Target, a bacterial YCII-related domain-containing protein: MHIADPRQVPAGVFLYTLRPLRLAMLTEGPTPEEQALAGQHWEYSIDLLKRGILSFAGRTTLPDADCFAIAVIRAGSEREADSIMNADPAVAGGVFTAKLYPFQPMLMGEWPAKEIAVSYD
Starting antibody Fv, heavy and light variable domains: VH: QVHLVQSGSELKKPGASVKVSCKASGYTITDNDMKWVRQAPGQGLEWMGWINAFSGKPAYAQGFTGRFVFSLDTSVDTAFLEISSLKTEDTGIYYCATNRSDPNSLFGSFDLERDVWGRGTLVTVSS VL: QSVLTQPPSASGTPGQSVNISCSGSSSYIKAYKVYWYQQLPGTAPKLLIYRNKKRASGVPDRFSGSKSDTSASLAISGLRSEDEADYYCATVNPWFLSILFGGGTKLTVL

Structure prediction before any mutation:
């Protein structure tokens, strides 16, 4: 087994978190603007997935202040990753706050379903 | 087989309260989130919100904050909708719905194709 | 206030085809999956179509769904008298875990 040089760990893997700016959008319902920006965010995320930039995304399901989502992306630099995160319509439009982290994948298992639910129709 | 049994019709006066029950059968109430939908007479379906089964924390749609309370009683596998300070415009049929388990699905309560609906509870509020 | 607009009524004769539309902005229709429900008088809604075009279990193939960027359509071919019901489109926002229903269409089979 070849142990990779730590200085050669792919600089192109990043994680960012998304958190709702206004908690009431979860507990008392979103405004029409929040709904529209969330739709654009979904389309943006699907586009990143189709382009191979987004490797994994998910969110916690609790309707409270601990709710957050994660996205694991590939980018050529921290600057590029930051640009991808901030171009998200829900981030740019102030529906989600976002924070970027350099990231190293450590372990990965197989998902139980062979057809994961993203349909490109 | 997952089945939801809702309580019977209610006739109430304005200002009273009502508590509609939705008893789970074929699963444990904490396994799947519970959704609530209203249908006023002659009107369409209206999303009211849901209660998270893991935490017992509710989330309400706009227009359903305040007088509407979702809750769970795990000792009897029953979800409840309580409406206080009833108004005549609260008249309608109240449905509960839950998502059936599917070991091949990662989308739980977000996929509507596996929902099971109760038969509805008619609440009539009249002077 | 529904942002998914359906015609309030539709009609057809037995054996014909009918389409029921569901209109909305691309932020709802293009972005999210569309679902269709049938509600027979005095009963709870029953899912017909999920994820734009997939038929729910036990739903005959004369029911079909389609969608464009701002509109979805439920097509019913070979109309039968038992198809007389109310029909609702719906979308789900995966972030807010909320269902958005269309206003409903009453189908009369003449």
């Amino acid at each position: 087994m070849h142990i990779a040089d730590p200085r050669q760990v792919p600089a192109g893997v990043f994680l960012y978190t998304l958190r709702p700016l206004r908690l009431a959008m979860l507990t008392e319902g979103p405004t029409p603007e929040e709904q529209a920006l969330a739709g654009q965010h979904w389309e943006y995320s699907i586009d990143l997935l189709k382009r191979g930039i987004l490797s994994f995304a998910g969110r916690t399901t609790l309707p409270d202040a601990d709710c957050f989502a994660i996205a694991v992306i590939r980018a050529g630099s921290e600057r590029e990753a930051d640009s991808i995160m901030n171009a998200d319509p829900a981030v740019a439009g102030g529906v989600f706050t976002a924070k970027l982290y350099p990231f190293q994948p450590m372990l990965m298992g197989e998902w139980p379903a062979k057809e994961i639910a993203v349909s490109y129709d | 087989q997952v089945h939801l049994v809702q309580s019977g019709s209610e006739l109430k006066k304005p200002g009273a309260s009502v508590k509609v029950s939705c008893k789970a059968s074929g699963y444990t109430i904490t396994d799947n989130d519970m959704k609530w939908v209203r249908q006023a007479p002659g009107q369409g379906l209206e999303w009211m919100g849901w209660i998270n089964a893991f935490s017992g924390k509710p989330a309400y749609a706009q227009g359903f904050t305040g007088r509407f309370v979702f809750s769970l009683d795990t000792s009897v596998d029953t979800a409840f909708l309580e409406i206080s300070s009833l108004k005549t415009e609260d008249t309608g049929i109240y449905y509960c719905a839950t998502n059936r388990s599917d070991p091949n699905s990662l989308f739980g309560s977000f996929d509507l194709e596996r929902d099971v609906w109760g038969r509805g509870t008619l609440v009539t509020v009249s002077s | 206030q529904s942002v998914l607009t359906q015609p309030p009524s539709a009609s057809g004769t037995p054996g014909q085809s009918v389409n029921i539309s569901c209109s909305g902005s691309s932020s709802y229709i293009k972005a999210y999956k569309v679902y269709w429900y049938q509600q027979l008088p005095g009963t709870a809604p029953k899912l017909l179509i999920y994820r734009n075009k997939k038929r729910a279990s036990g739903v005959p193939d004369r029911f079909s769904g389609s969608k464009s960027d701002t509109s979805a359509s439920l097509a019913i071919s070979g109309l039968r008298s038992e198809d007389e019901a109310d029909y609702y489109c719906a979308t789900v926002n995966p972030w807010f875990l909320s269902i958005l229903f269309g206003g409903g269409t009453k189908l009369t089979v003449l």

Residues are numbered sequentially along each chain shown, not by an antibody scheme. The structures were predicted, and so were the outcomes: each verdict reflects how a structure prediction model rated the interface, not a laboratory measurement.

In the starting model, the heavy chain covered two target loops. Trp50, Asn52, Lys57 and Ala59 of CDR-H2 gathered around target Pro63, with Lys57 also forming a salt bridge to target Asp64. Leu106 of CDR-H3 lay against target Trp111 and Pro112. The light chain covered a helix and the strands beside it. Its CDR-L1 ran along target Gln35 to Glu43. In CDR-L3, Trp95 sat among target His41, Arg59, Ala69 and Phe96, while Phe96 of the light chain nestled against target Met25, Pro30, Glu34, Gln35 and Ala38.

The starting design was the first template. Each step below was compared with the template current at that point.

## Step 1: light 32 and 94

Two light-chain substitutions were made together: tyrosine 32 to leucine in CDR-L1 and proline 94 to aspartate in CDR-L3. The pair scored below the template, which was kept. Tyr32 had hydrogen-bonded through its side chain to the backbone of target Gly39 and packed on Gly39 and Trp42; Leu32 kept only a faint contact with target Gln35. Pro94 had also packed on Trp42, whereas Asp94 offered a backbone hydrogen bond to target Arg59. Leucine cannot hydrogen-bond through its side chain, which probably contributed, but the two effects were not separated.

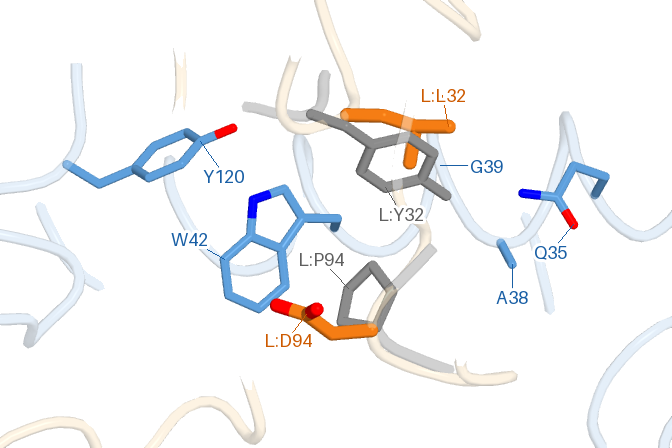
Light tyrosine 32 to leucine and proline 94 to aspartate, near target Gln35, Gly39 and Trp42; old side chains are gray, new ones orange and target residues blue. Here and below, any dashes link polar atoms that lie close in one sampled model; only those that persist from model to model count as bonds in the text.

## Step 2: light 51 and 96

Arginine 51 to lysine in CDR-L2 was paired with phenylalanine 96 to isoleucine in CDR-L3, both in the light chain. Computed binding went down, and the template stood. Residue 51 touched target Asp121 only weakly before and after. At position 96 the change was greater: Phe96 had reached target Met25, Pro30, Glu34, Gln35 and Ala38, but Ile96 kept only Pro30. The smaller, non-aromatic side chain likely covered less of this surface, though the paired design cannot assign the blame with certainty.

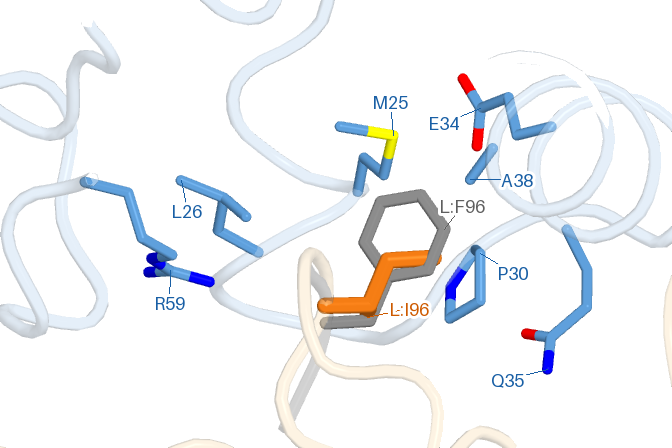
Light phenylalanine 96 to isoleucine, with target Met25, Pro30, Gln35 and Ala38.

## Step 3: heavy 28 and 106

In the heavy chain, threonine 28 became serine in CDR-H1 and leucine 106 became proline in CDR-H3. The calculation put the result about level with the template, so neither substitution was carried forward. Residue 28 had no steady target contact in either form. Leu106 had packed on target Trp111 and Pro112; Pro106 kept Pro112 and added Glu115 and Ile116. Both side chains are nonpolar, which may be why the exchange was tolerated.

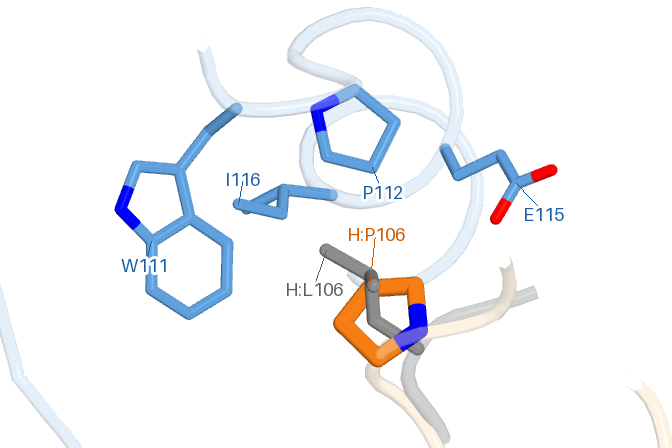
Heavy leucine 106 to proline, beside target Trp111, Pro112, Glu115 and Ile116.

## Step 4: light 33 and 97

Lysine 33 to histidine in CDR-L1 and leucine 97 to isoleucine in CDR-L3 were introduced together in the light chain. The pair outperformed the template in silico and became the new one. Lys33 had only grazed target Ser119 and Asp121, while His33 packed on Ser119 and Tyr120. Ile97 touched target Arg59 more lightly than Leu97 had. The histidine ring may suit the neighboring tyrosine, but the gain belongs to the pair as tested.

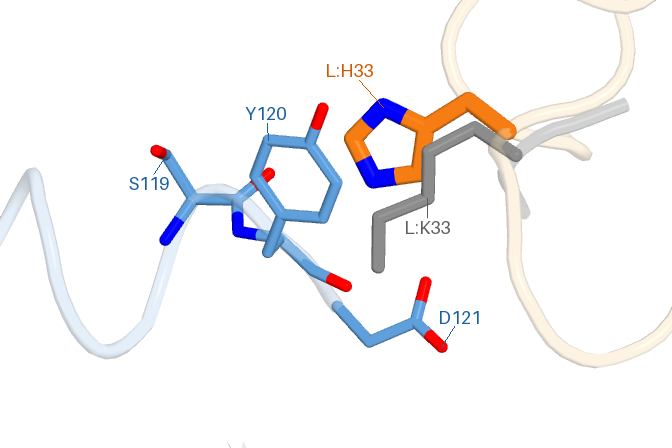
Light lysine 33 to histidine, with target Ser119, Tyr120 and Asp121.

## Step 5: light 96

Phenylalanine 96 to asparagine, in light CDR-L3, was tested alone. It scored far below the template, which was retained. Phe96 had packed on target Met25, Leu26, Pro30, Gln35 and Ala38. With Asn96 the model no longer settled on a trustworthy placement of the antibody, so individual new contacts cannot be read. A small polar side chain is a poor replacement for a large aromatic one on a mostly nonpolar patch, the likeliest reason for the large drop.

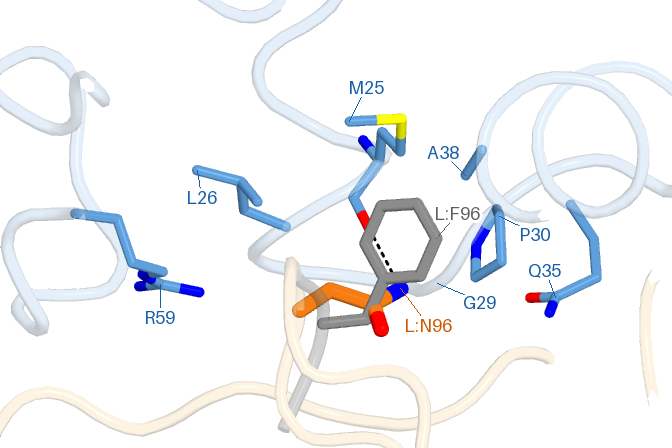
Light phenylalanine 96 to asparagine, with target Met25, Leu26, Pro30, Gln35 and Ala38.

## Step 6: heavy 105 and light 28

Serine 105 to aspartate in heavy CDR-H3 was combined with tyrosine 28 to tryptophan in light CDR-L1. The combination was favored by the calculation and became the template. Ser105 had no steady target contact; Asp105 packed on target Ala113 and Lys114. Nearby, heavy Asp102 gained a salt bridge to Lys114, and heavy Leu106 a backbone-to-backbone hydrogen bond with Pro112. Residue 28 packed on target Gln35 in both forms. An acidic residue beside Lys114 makes sense by charge, but the tryptophan's share remained unknown.

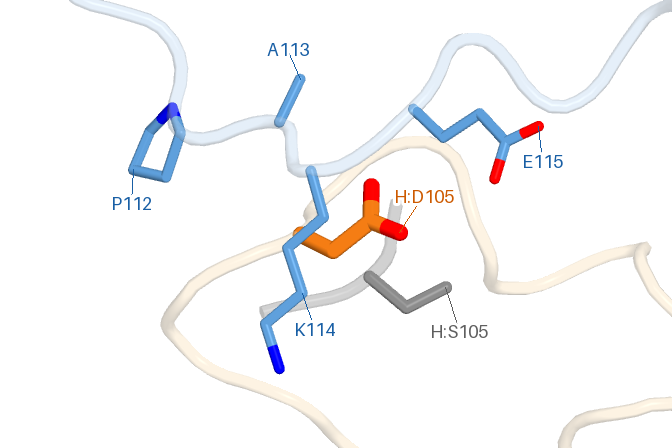
Heavy serine 105 to aspartate, near target Pro112, Ala113, Lys114 and Glu115.

## Step 7: light 31

Alanine 31 to asparagine, in light CDR-L1, was the only substitution. Computed binding fell sharply, and the template was unchanged. Ala31 had packed on target Gly39 and Glu43, but Asn31 kept only Gly39, and light His33 lost its packing on target Ser119. The larger, polar side chain was probably harder to accommodate at this close contact, although so few lost contacts do not fully account for so large a fall.

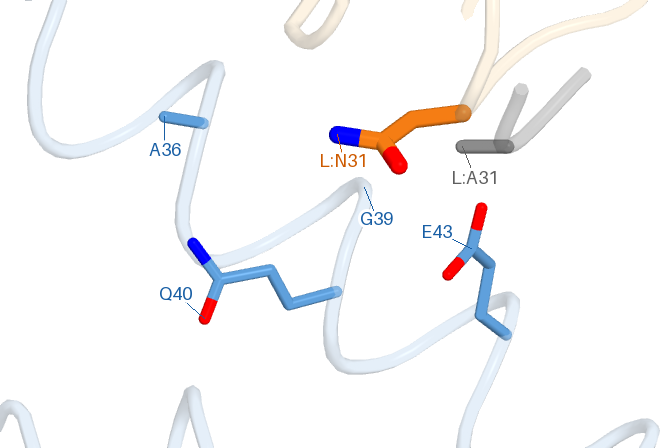
Light alanine 31 to asparagine, near target Ala36, Gly39, Gln40 and Glu43.

## Step 8: heavy 105

Aspartate 105 to lysine, in heavy CDR-H3, reversed the charge at a single position. It was strongly disfavored by the calculation, and the template kept its aspartate. Lys105 did form a salt bridge with target Glu115, but it gave up the packing on Ala113 and Lys114. The neighboring salt bridge from heavy Asp102 to Lys114 and the backbone hydrogen bond from heavy Leu106 to Pro112 vanished too. Placing a positive charge near target Lys114 likely cost more than the new salt bridge returned.

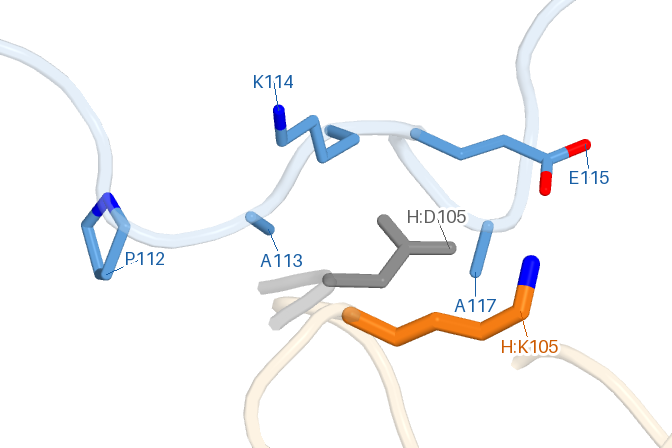
Heavy aspartate 105 to lysine, with target Ala113, Lys114 and Glu115.

## Step 9: light 28 and 52

Tryptophan 28 to tyrosine in CDR-L1 came with asparagine 52 to leucine in CDR-L2, both in the light chain. This version underperformed the template, which stayed in place. Tyr28 still packed on target Gln35, as Trp28 had, and residue 52 made only slight contact in either form. The visible losses were elsewhere: light His33 let go of target Ser119, and light Asn93 lost its hydrogen bond to Gln35. The contacts do not show which substitution was responsible.

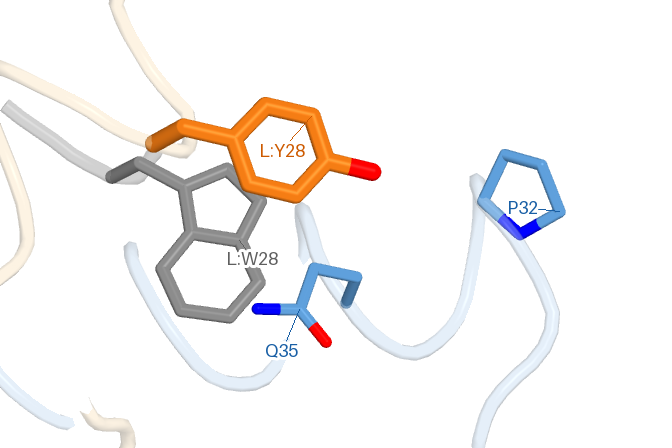
Light tryptophan 28 to tyrosine, with target Pro32 and Gln35.

## Step 10: heavy 107

Phenylalanine 107 to valine, in heavy CDR-H3, was tried by itself. The result scored below the template, and Phe107 was kept. Phe107 had packed on target Trp111 and Ala113, whereas Val107 had no steady contact. The Asp102 salt bridge to target Lys114 and the packing of heavy Asp105 also disappeared, while heavy Phe110 picked up Arg59 and Thr61. Valine was probably too small to hold the loop against this surface.

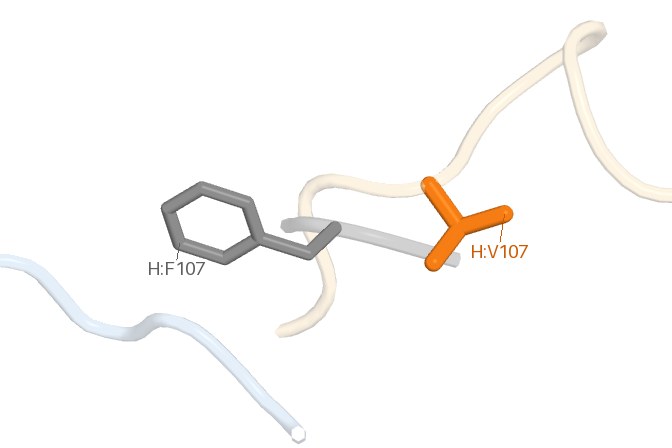
Heavy phenylalanine 107 to valine, with the old binder laid onto the new pose; no target residue is close enough to be drawn.

## Step 11: heavy 106 and 110

Two heavy CDR-H3 substitutions were made at once: leucine 106 to glycine and phenylalanine 110 to threonine. Together they fell far short of the template in the calculation and were dropped. Leu106 had packed on target Trp111 and Pro112 and shared a backbone hydrogen bond with Pro112; Gly106 had no steady contact. Phe110 had packed on target Trp42, but Thr110 barely reached Arg59. Both changes removed nonpolar bulk, a plausible cause, though their shares cannot be divided.

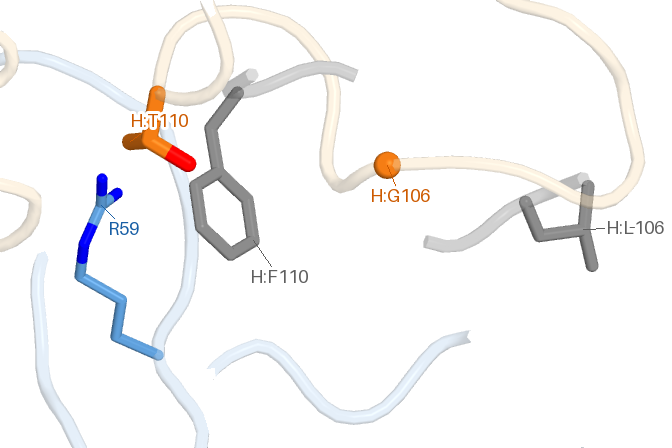
Heavy leucine 106 to glycine and phenylalanine 110 to threonine, with the old binder laid onto the new pose and target Arg59 drawn.

## Step 12: light 93

Asparagine 93 to glycine, in light CDR-L3, was a lone substitution. It scored above the template and replaced it. This came despite the loss of a hydrogen bond from Asn93 to target Gln35, which Gly93 only brushed. Elsewhere, heavy Trp50 gained packing on target Thr27, and heavy Asp105 gained a hydrogen bond to the backbone of Lys114, while heavy Lys57 stopped packing on Asp64. Removing the side chain may have let the antibody settle more closely, but the contacts do not prove it.

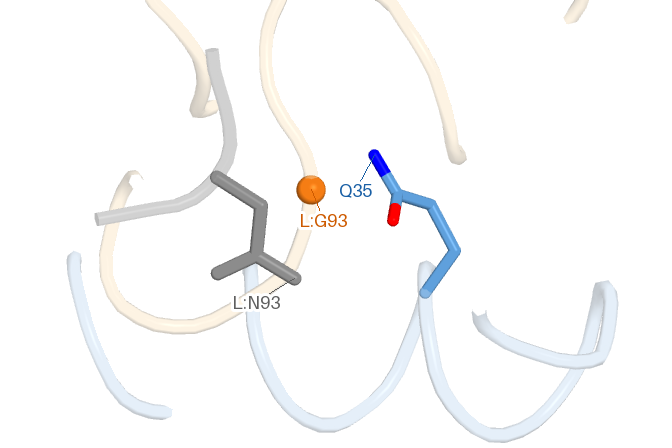
Light asparagine 93 to glycine, with the old binder laid onto the new pose and target Gln35 drawn.

## Step 13: heavy 105 and light 93

Aspartate 105 to serine in heavy CDR-H3 was joined by glycine 93 to glutamate in light CDR-L3. Predicted binding dropped by a large margin, so the template held. Asp105 had packed on target Ala113 and Lys114 and hydrogen-bonded to the backbone of Lys114; Ser105 had no steady contact. Glu93 made only light contact with Gln35 and Ala38. The antibody's predicted placement also shifted. Losing the negative charge near Lys114 probably hurt, but the glutamate may have contributed.

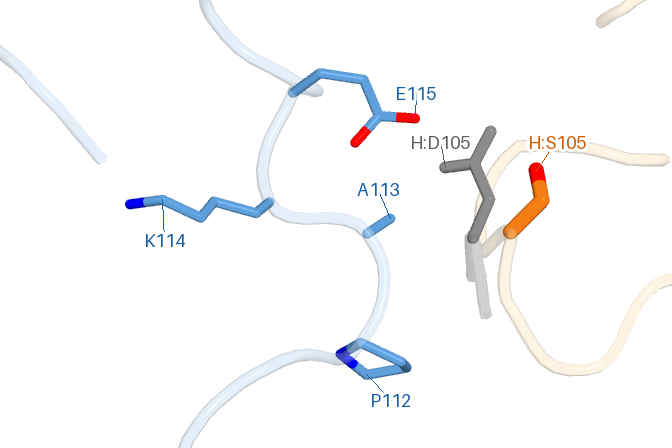
Heavy aspartate 105 to serine, near target Ala113, Lys114 and Glu115.

## Step 14: heavy 110

Phenylalanine 110 to isoleucine, in heavy CDR-H3, was made alone. The calculation saw practically no difference, and the template kept its phenylalanine. In this template Phe110 made only marginal contact with target Trp42; Ile110 did much the same and also brushed Val118. With so little resting on the residue, one nonpolar side chain could apparently stand in for another.

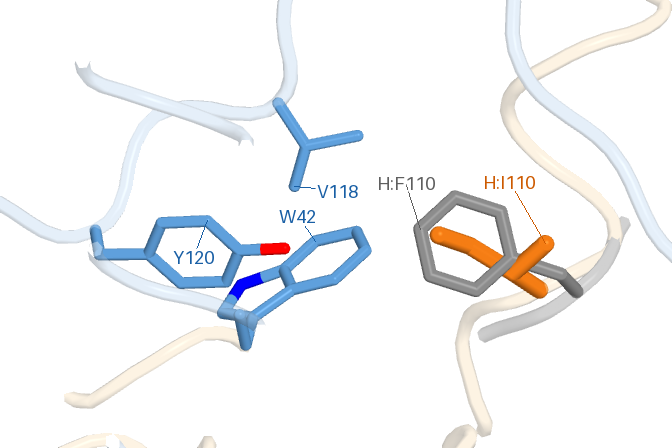
Heavy phenylalanine 110 to isoleucine, with target Trp42, Val118 and Tyr120.

## What this target wants from a binder

The best design overall was the template set at step 12. It carried five substitutions: aspartate 105 in the heavy chain, and tryptophan 28, histidine 33, glycine 93 and isoleucine 97 in the light chain. It scored far above the starting design.

Best design, heavy and light variable domains: VH: QVHLVQSGSELKKPGASVKVSCKASGYTITDNDMKWVRQAPGQGLEWMGWINAFSGKPAYAQGFTGRFVFSLDTSVDTAFLEISSLKTEDTGIYYCATNRSDPNDLFGSFDLERDVWGRGTLVTVSS VL: QSVLTQPPSASGTPGQSVNISCSGSSSWIKAYHVYWYQQLPGTAPKLLIYRNKKRASGVPDRFSGSKSDTSASLAISGLRSEDEADYYCATVGPWFISILFGGGTKLTVL

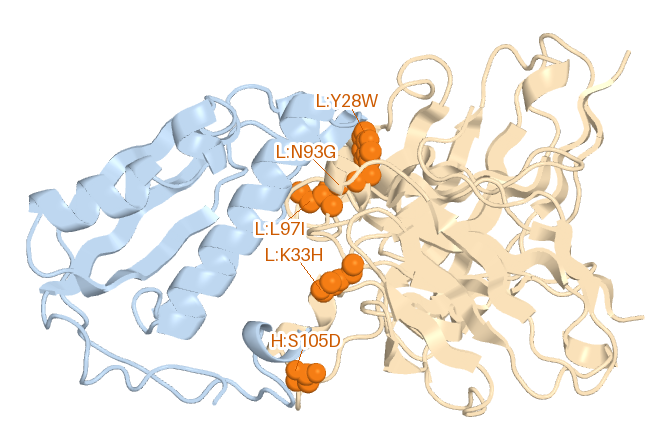
The whole final complex, with the target pale blue, the binder pale orange and the side chains that differ from the start shown as orange spheres.

The predictions favor an acidic residue at heavy 105, near target Lys114. Lysine there was much worse on its own, and serine was much worse alongside a second change. Beside it, heavy 107 favors a large aromatic that can cover target Trp111 and Ala113; valine was too little. Heavy 106 seems to want some nonpolar bulk against Pro112: proline was tolerated, while glycine failed in company with another change. Heavy 110 accepted isoleucine in place of phenylalanine.

On the light chain, position 96 favors phenylalanine. Asparagine was far worse alone, and isoleucine was worse in a pair. Position 31 favors small alanine over asparagine, and position 93 favors glycine over asparagine, even at the price of a hydrogen bond. Tryptophan 28, histidine 33 and isoleucine 97 all arrived in favorable pairs, so their separate worth is unproven. Tyrosine 32 and proline 94 are best kept, since replacing both together lowered the score.

Two contacts were never tested but look central in the final model: light Trp95, buried among target Leu18, Arg59, Phe68 and Phe96, and heavy Lys57, paired with target Asp64. What the predictions warn against most clearly is positive charge at heavy 105, a small polar residue at light 96, and added polar bulk at light 31.